# Side-chain swaps in a nanobody against a GmrSD C-terminal domain

The target is the GmrSD restriction endonucleases C-terminal domain-containing protein from Lactobacillales.

Target sequence, possibly one domain of the protein: MTESGVSNSILYVNEFLFSLEKGMDFNLNGNIDIEHIMPQSGLNRENIMSDAGLESQEEFRDYAEKLGNKILLESEINRGIGDAWFRTKRENTITSGHGYIGSKFPIAKSLVNYVNDTWTKTDIEVATEKAAKRIADFIFE

Starting nanobody, numbered sequentially along the chain: QVQLVESGGGLVQAGGSLRLSCAASGFTSSILVMAWYRQAPGKEREWVAAILVETGSTKYADSVKGRFTISRDNAKNTVYLQMNSLKPEDTAVYYCYVISSTGYWGQGTQVTVSA

Backbone model:
Amino acid sequence: MTESGVSNSILYVNEFLFSLEKGMDFNLNGNIDIEHIMPQSGLNRENIMSDAGLESQEEFRDYAEKLGNKILLESEINRGIGDAWFRTKRENTITSGHGYIGSKFPIAKSLVNYVNDTWTKTDIEVATEKAAKRIADFIFE
Amino acid sequence: QVQLVESGGGLVQAGGSLRLSCAASGFTSSILVMAWYRQAPGKEREWVAAILVETGSTKYADSVKGRFTISRDNAKNTVYLQMNSLKPEDTAVYYCYVISSTGYWGQGTQVTVSA
Repeated sequence: MTESGVSNSILYVNEFLFSLEKGMDFNLNGNIDIEHIMPQSGLNRENIMSDAGLESQEEFRDYAEKLGNKILLESEINRGIGDAWFRTKRENTITSGHGYIGSKFPIAKSLVNYVNDTWTKTDIEVATEKAAKRIADFIFE
Repeated sequence: QVQLVESGGGLVQAGGSLRLSCAASGFTSSILVMAWYRQAPGKEREWVAAILVETGSTKYADSVKGRFTISRDNAKNTVYLQMNSLKPEDTAVYYCYVISSTGYWGQGTQVTVSA
């Protein structure tokens, strides 16, 4: 299974299925990016790794690419948030387009009210497990 | 370029059947999901049924489960909605929705179910 092609398709399917589960509309308009909730890179990498509870560059790269760390986001919003920390990404502190609070995509909107200010290794693992189960349940229903 | 052509709507008595079709053409990326939504006057659009193209797996809203069947012609990018045991509350404009590199909506086809 190739990660690039299959991974992108799975993200669209995951967002669609999440929308059905939550009773949300799922309207794909405009330019869409894949957002890494825990960013892959940036000036704050060491702080991000520490906040997420990750101990090596290899572990960091592995978790950044897990299914539970990747969501759909409007390209305009993505440009505005960049590699900001999780708390900043959720809030309406970025000019026009806003952070996750401004997104119409179901998963980004759900993260606005996330209980913690951090997005950790454990959060990525749980989100990955939930997404995999959601997809498997649809296939085997 | 990308076109979604819906057909099969009309007027039918309660208990009757209709079959909707949505022919998708002009796509340059793989189609991932084909779905039907509906919108009754004064109500929000609601999801009805979906099919995952790669596996053929289907899912239905509770309100239509057991009465409606979504299917797809593998040789053509055409999705069908067989609607049986129709009720007046099924009256709505039915929209085809196709997920590929982005989402595409059809123009809709009217289904009217009379008592």

Every structure and outcome described here is a computed prediction, not a laboratory measurement.

## Tyrosine 97 to methionine

Swapping tyrosine 97 to methionine in CDR3 is expected to enhance affinity. Tyr97 hydrogen bonds to the target's backbone at Phe26 and Leu28, whereas Met97 lies against the target's Phe16 and Phe26. The binder's Ala35 and Tyr37 also reach Phe16, and its Arg45 rests against the target's Asp25, although its Thr102 loses a hydrogen bond to Leu28. A flexible, nonpolar side chain probably fits these aromatic rings well enough to outweigh the lost bonds. This mutant becomes the incumbent, the best design so far.

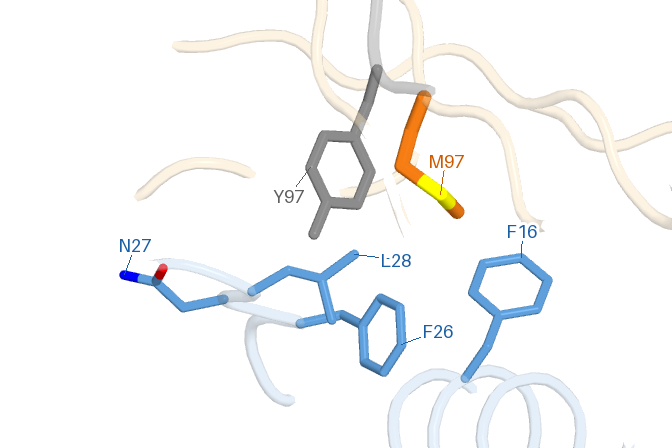
Tyrosine 97 (gray) to methionine (orange), with the target's Phe16, Phe26, Asn27 and Leu28 in blue. In every panel, a dashed line is a polar contact in that particular model; the description keeps to bonds found in a majority of the models.

## Serine 30 to proline

With serine 30 changed to proline in CDR1, predicted binding is essentially unchanged. Neither residue keeps a steady contact with the target, so proline's rigid ring seems to be tolerated without offering anything. The incumbent retains Ser30.

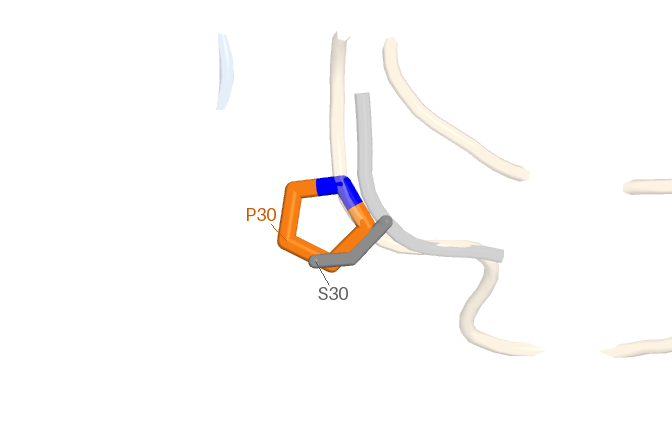
Serine 30 to proline, with no target residue near enough to draw.

## Leucine 32 to valine

Changing leucine 32 to valine in CDR1 gives a better predicted binder. Leu32 sits against the target's Ser9 and Val13, which the shorter valine only grazes. Elsewhere, the binder's framework residue Trp105 gains a hydrogen bond to the backbone of the target's Phe26. The benefit may therefore come from how the whole nanobody settles, since local contact actually shrinks. Val32 joins Met97 in the incumbent.

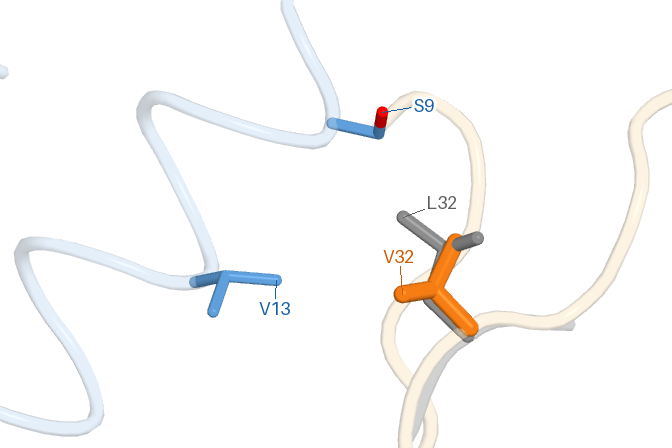
Leucine 32 to valine, beside the target's Ser9 and Val13.

## Threonine 102 to tyrosine

The swap of threonine 102 to tyrosine in CDR3 is predicted to destabilize the complex. Both side chains lean on the target's Tyr12, so the ring finds no new partner, while the binder's Trp105 loses its hydrogen bond to the target's Phe26. The added bulk may nudge the loop and the framework that follows it. Thr102 stays.

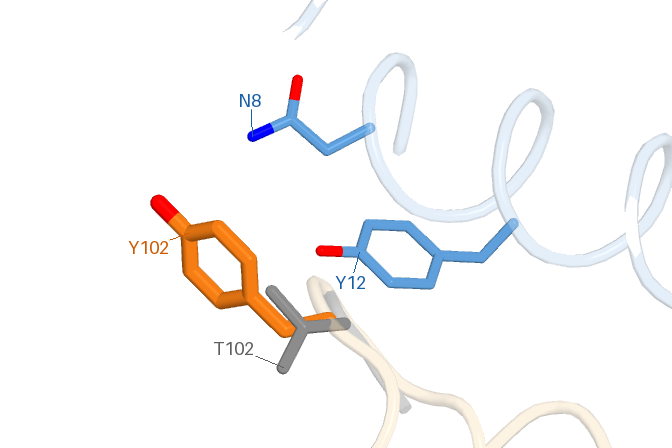
Threonine 102 to tyrosine, near the target's Asn8 and Tyr12.

## Methionine 97 to tyrosine

Returning methionine 97 to tyrosine is expected to reduce affinity sharply. Met97 nestles against the target's Phe16 and Phe26, but the mutant cannot be placed reliably on the target, so its contacts are unknown. Tyrosine does have a modelled binding position in the starting design, where residue 32 is leucine, so its cost may depend on the rest of the binder. Both comparisons favor methionine, which remains.

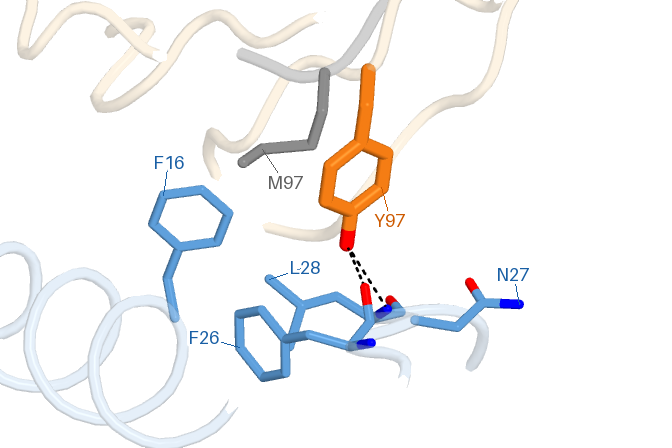
Methionine 97 to tyrosine, with the target's Phe16, Phe26, Asn27 and Leu28.

## Valine 32 to serine

Predicted binding is reduced when valine 32 becomes serine. Where valine only brushes the target's Ser9 and Val13, serine hydrogen bonds to Ser9. However, the binder's Val33 loses the target's Phe138, and its Trp105 gives up both its hydrogen bond and its side-chain contact with the target's Phe26. The new polar bond apparently cannot pay for these losses, and the incumbent keeps Val32.

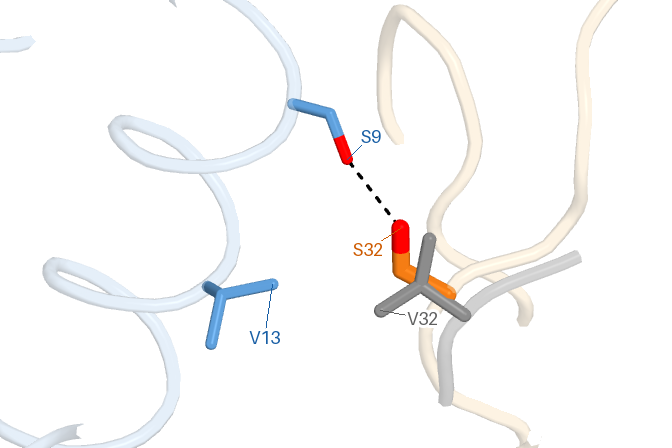
Valine 32 to serine, next to the target's Ser9 and Val13.

## Serine 57 to phenylalanine

Serine 57 to phenylalanine, in CDR2, makes a much poorer predicted binder. Ser57 hydrogen bonds to the backbone of the target's Ile139. Phenylalanine has no hydroxyl for that bond and lies against the target's Phe138 and Glu141 instead, while the binder's Ile99 loses the target's Phe26. Backbone groups near the end of a helix often need a polar partner, which may be why serine suits this spot. Ser57 is kept.

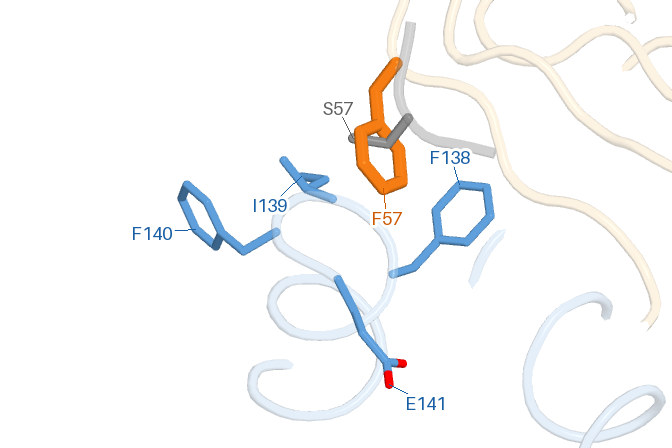
Serine 57 to phenylalanine, alongside the target's Phe138, Ile139, Phe140 and Glu141.

## Isoleucine 99 to tyrosine

Replacing isoleucine 99 with tyrosine in CDR3 is predicted to destabilize the complex severely. Ile99 sits among the target's Tyr12, Val13, Phe16 and Phe26, a largely nonpolar cluster well suited to a branched hydrocarbon. No dependable binding arrangement emerges for the mutant. A plausible inference is that the site has no room for a long, rigid ring with a polar tip. Ile99 remains.

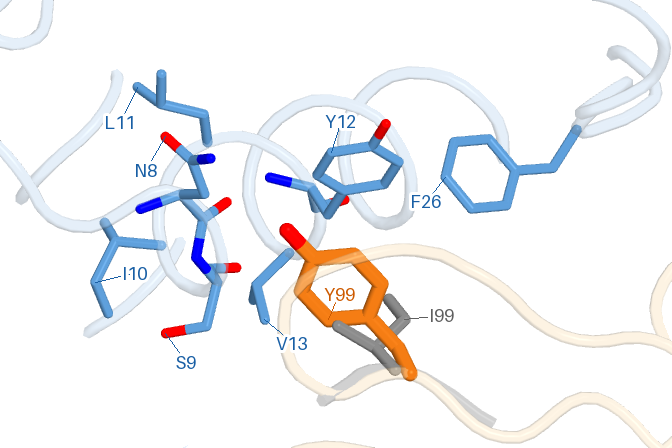
Isoleucine 99 to tyrosine, with the mutant laid onto the incumbent's pose near the target's Ser9, Tyr12, Val13 and Phe26.

## Glycine 103 to tryptophan

Glycine 103 to tryptophan, also in CDR3, is expected to reduce affinity. Glycine makes only glancing contact with the target's Tyr12 and Leu28. Tryptophan presses against both and extends to the target's Leu72 and Phe105. Yet the binder's Met97 and Ile99 lose the target's Phe26, and its Trp105 no longer hydrogen bonds to that residue's backbone. The large ring seems to gain new surface at the expense of a more valuable contact, and Gly103 stays.

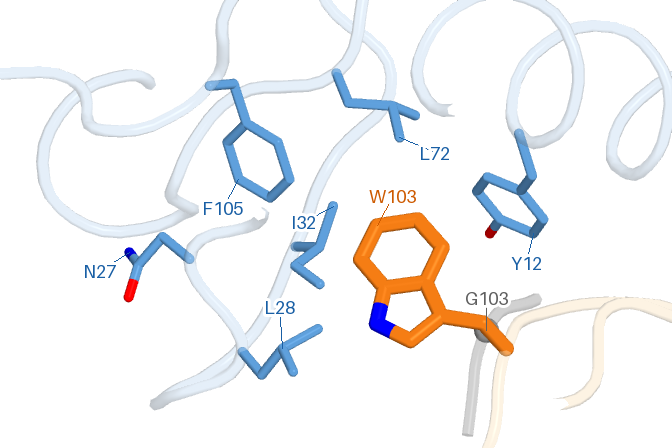
Glycine 103 to tryptophan, among the target's Tyr12, Leu28, Leu72 and Phe105.

## Serine 100 to arginine

Predicted binding is greatly reduced by swapping serine 100 to arginine in CDR3. Either residue merely skims the target's Ser9, so direct contacts do not explain the result. The binder's Met97 gains the target's Leu28, but its Ile99 and Trp105 both let go of the target's Phe26, hydrogen bond included. The long, charged side chain may alter how the loop sits. The incumbent holds on to Ser100.

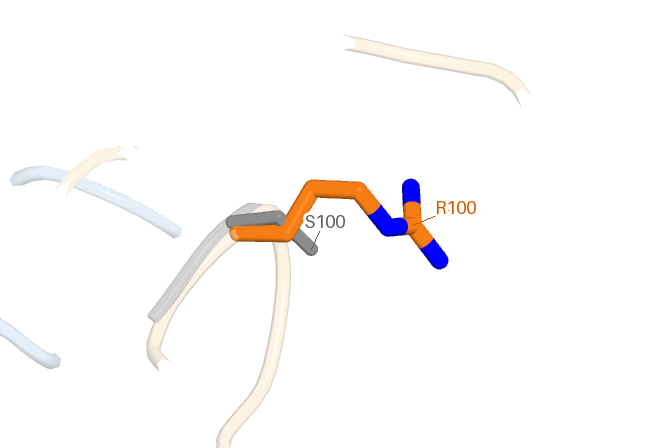
Serine 100 to arginine, with no target residue within drawing range.

## Threonine 102 to serine

Threonine 102 to serine leaves predicted affinity about where it is. Serine, which lacks only threonine's methyl group, still meets the target's Tyr12. The binder's Trp105 stops resting on the target's Phe26 but, unlike in the Tyr102 mutant, keeps its hydrogen bond there. A small hydroxyl side chain appears sufficient at this position. With nothing gained, Thr102 remains.

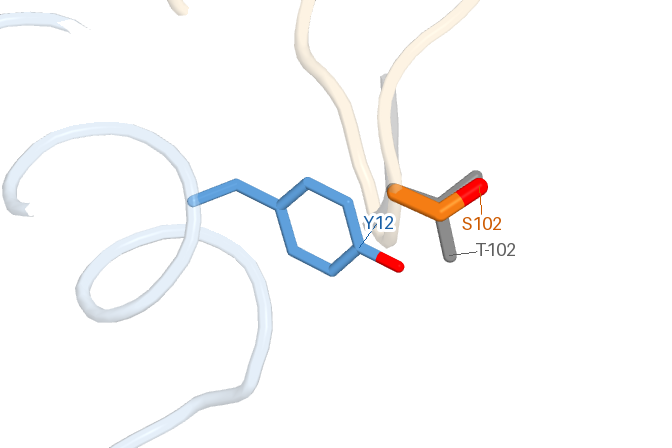
Threonine 102 to serine, beside the target's Tyr12.

## Valine 33 to phenylalanine

A large drop in affinity is expected from valine 33 to phenylalanine in CDR1. Val33 touches the target's Phe16 and Phe138. Phenylalanine keeps both and adds the target's Val13, while the binder's Ser57 comes to rest against the target's Ile139. These gains do not explain the outcome, though the ring may crowd a space that valine already fills. Val33 is retained.

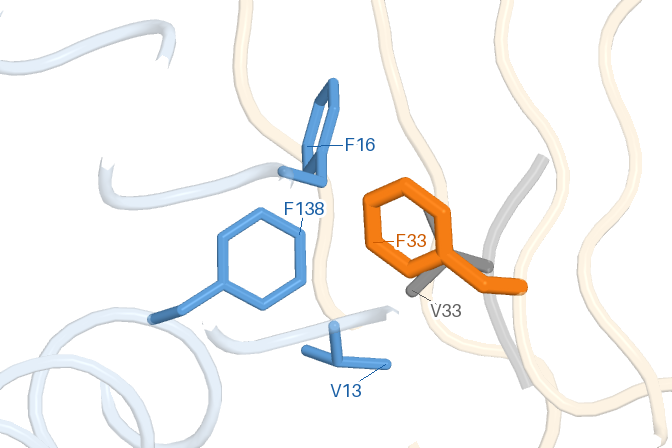
Valine 33 to phenylalanine, facing the target's Val13, Phe16 and Phe138.

## Leucine 52 to tryptophan

Swapping leucine 52 to tryptophan in CDR2 is predicted to stabilize the complex. Leu52 contacts the target's Phe138 and Ile139, and tryptophan preserves these while reaching the target's Val13. The binder's Thr55 also gains a hydrogen bond to the Ile139 backbone. The broad indole ring probably has room here to span nonpolar side chains on neighboring helices. The incumbent now carries Val32, Trp52 and Met97.

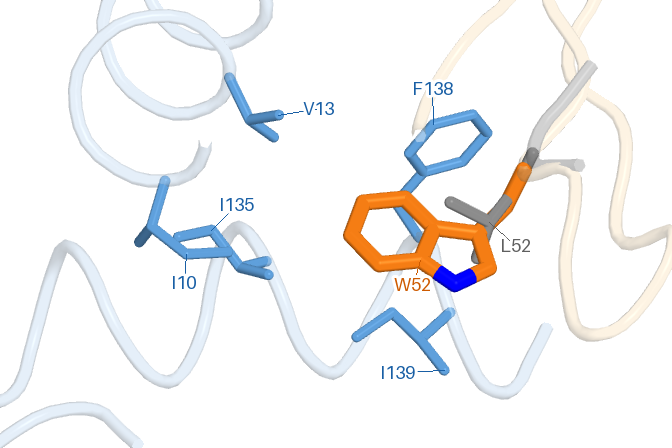
Leucine 52 to tryptophan, with the target's Ile10, Val13, Ile135, Phe138 and Ile139.

## Serine 101 to histidine

The mutant with serine 101 changed to histidine in CDR3 is neither a better nor a poorer predicted binder. Both residues make only faint contact with the target's Asn8, Ser9 and Tyr12, and other contacts hold steady. This position probably lies at the rim, where a larger polar group matters little. Ser101 stays.

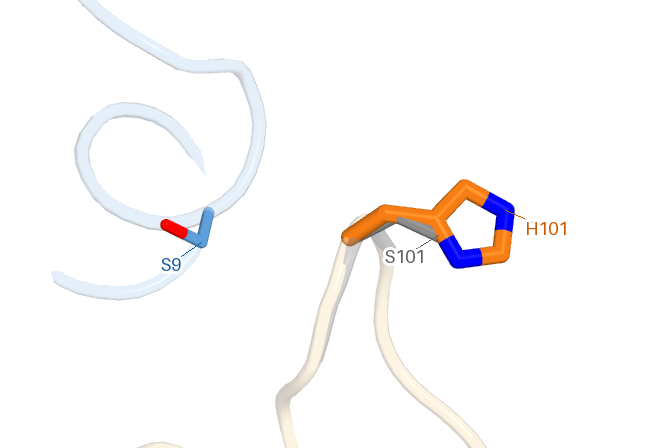
Serine 101 to histidine, near the target's Ser9.

## Valine 32 to histidine

For valine 32 to histidine, predicted binding is roughly unchanged. Valine grazes the target's Ser9 and Val13, and histidine only Ser9. The binder's Thr55 gains side-chain contact with the target's Ile139, and its Ser101 forms a backbone-to-backbone hydrogen bond with Ser9, to no clear benefit. Histidine matches valine in this Trp52 background, whereas leucine and serine fall short in earlier ones, so neither size nor polarity alone explains position 32. Val32 remains.

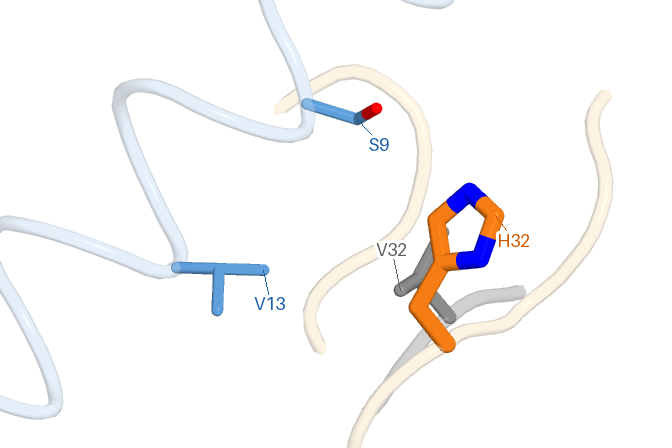
Valine 32 to histidine, close to the target's Ser9 and Val13.

## Lysine 59 to glutamate

Lysine 59 to glutamate, in CDR2, is expected to reduce affinity substantially. Both side chains lie against the target's Phe138, but the binder's Val33 loses its own contact with that ring. Charge may matter more. Lys59 forms a salt bridge with the target's Glu141 in the starting design, and although that bridge is not a steady feature of the incumbent, glutamate could be repelled by the nearby acid. Lys59 is kept.

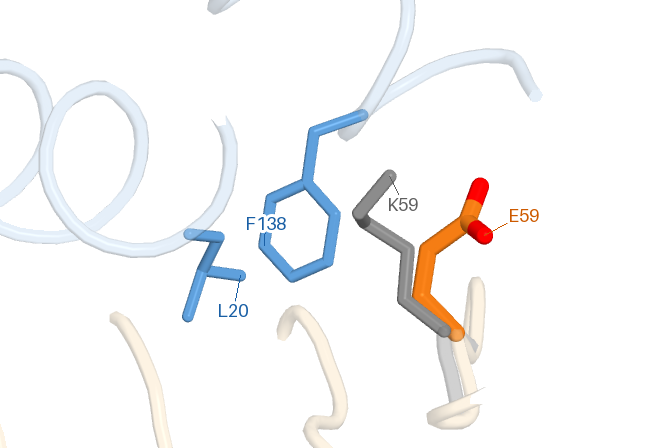
Lysine 59 to glutamate, with the target's Leu20 and Phe138.

## The final design

The best design combines tyrosine 97 to methionine, leucine 32 to valine and leucine 52 to tryptophan. It is a far better predicted binder than the starting nanobody, and its interface is modelled with confidence.

Final sequence: QVQLVESGGGLVQAGGSLRLSCAASGFTSSIVVMAWYRQAPGKEREWVAAIWVETGSTKYADSVKGRFTISRDNAKNTVYLQMNSLKPEDTAVYYCMVISSTGYWGQGTQVTVSA

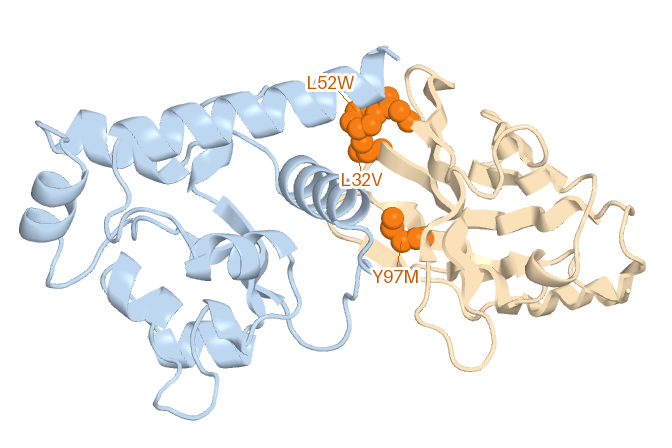
The whole final complex, with the target in pale blue, the binder in pale orange and the side chains that differ from the start as orange spheres.

## What the target wants from a binder

The predictions favor a close, mostly nonpolar fit around the target's Phe16, Phe26 and Phe138. The binder's Val33, Ala35, Tyr37, Trp47, Ala50, Met97 and Ile99 surround Phe16, with Met97, Ile99 and Trp105 also holding Phe26. Among the side chains tried, flexible methionine is preferred at 97, and branched aliphatic residues at 33 and 99. Position 52 welcomes a large aromatic, which covers the target's Val13, Phe138 and Ile139.

Polar contacts border this core. The binder's Thr55 and Ser57 hydrogen bond to the target's Ile139 backbone, Trp105 bonds to the Phe26 backbone, and Arg45 forms a salt bridge with Asp25. In the binder, the predictions favor a small hydroxyl side chain at 57 and 102, lysine at 59, serine at 100, glycine at 103, and valine or histidine at 32. Positions 30 and 101 tolerate the swaps tried.

They disfavor aromatic replacements at binder positions 33, 57, 97, 99, 102 and 103, along with arginine at 100, glutamate at 59, and serine or leucine at 32. New contacts alone do not promise better predicted binding, especially when they loosen the hold on the target's Phe26 or Phe138.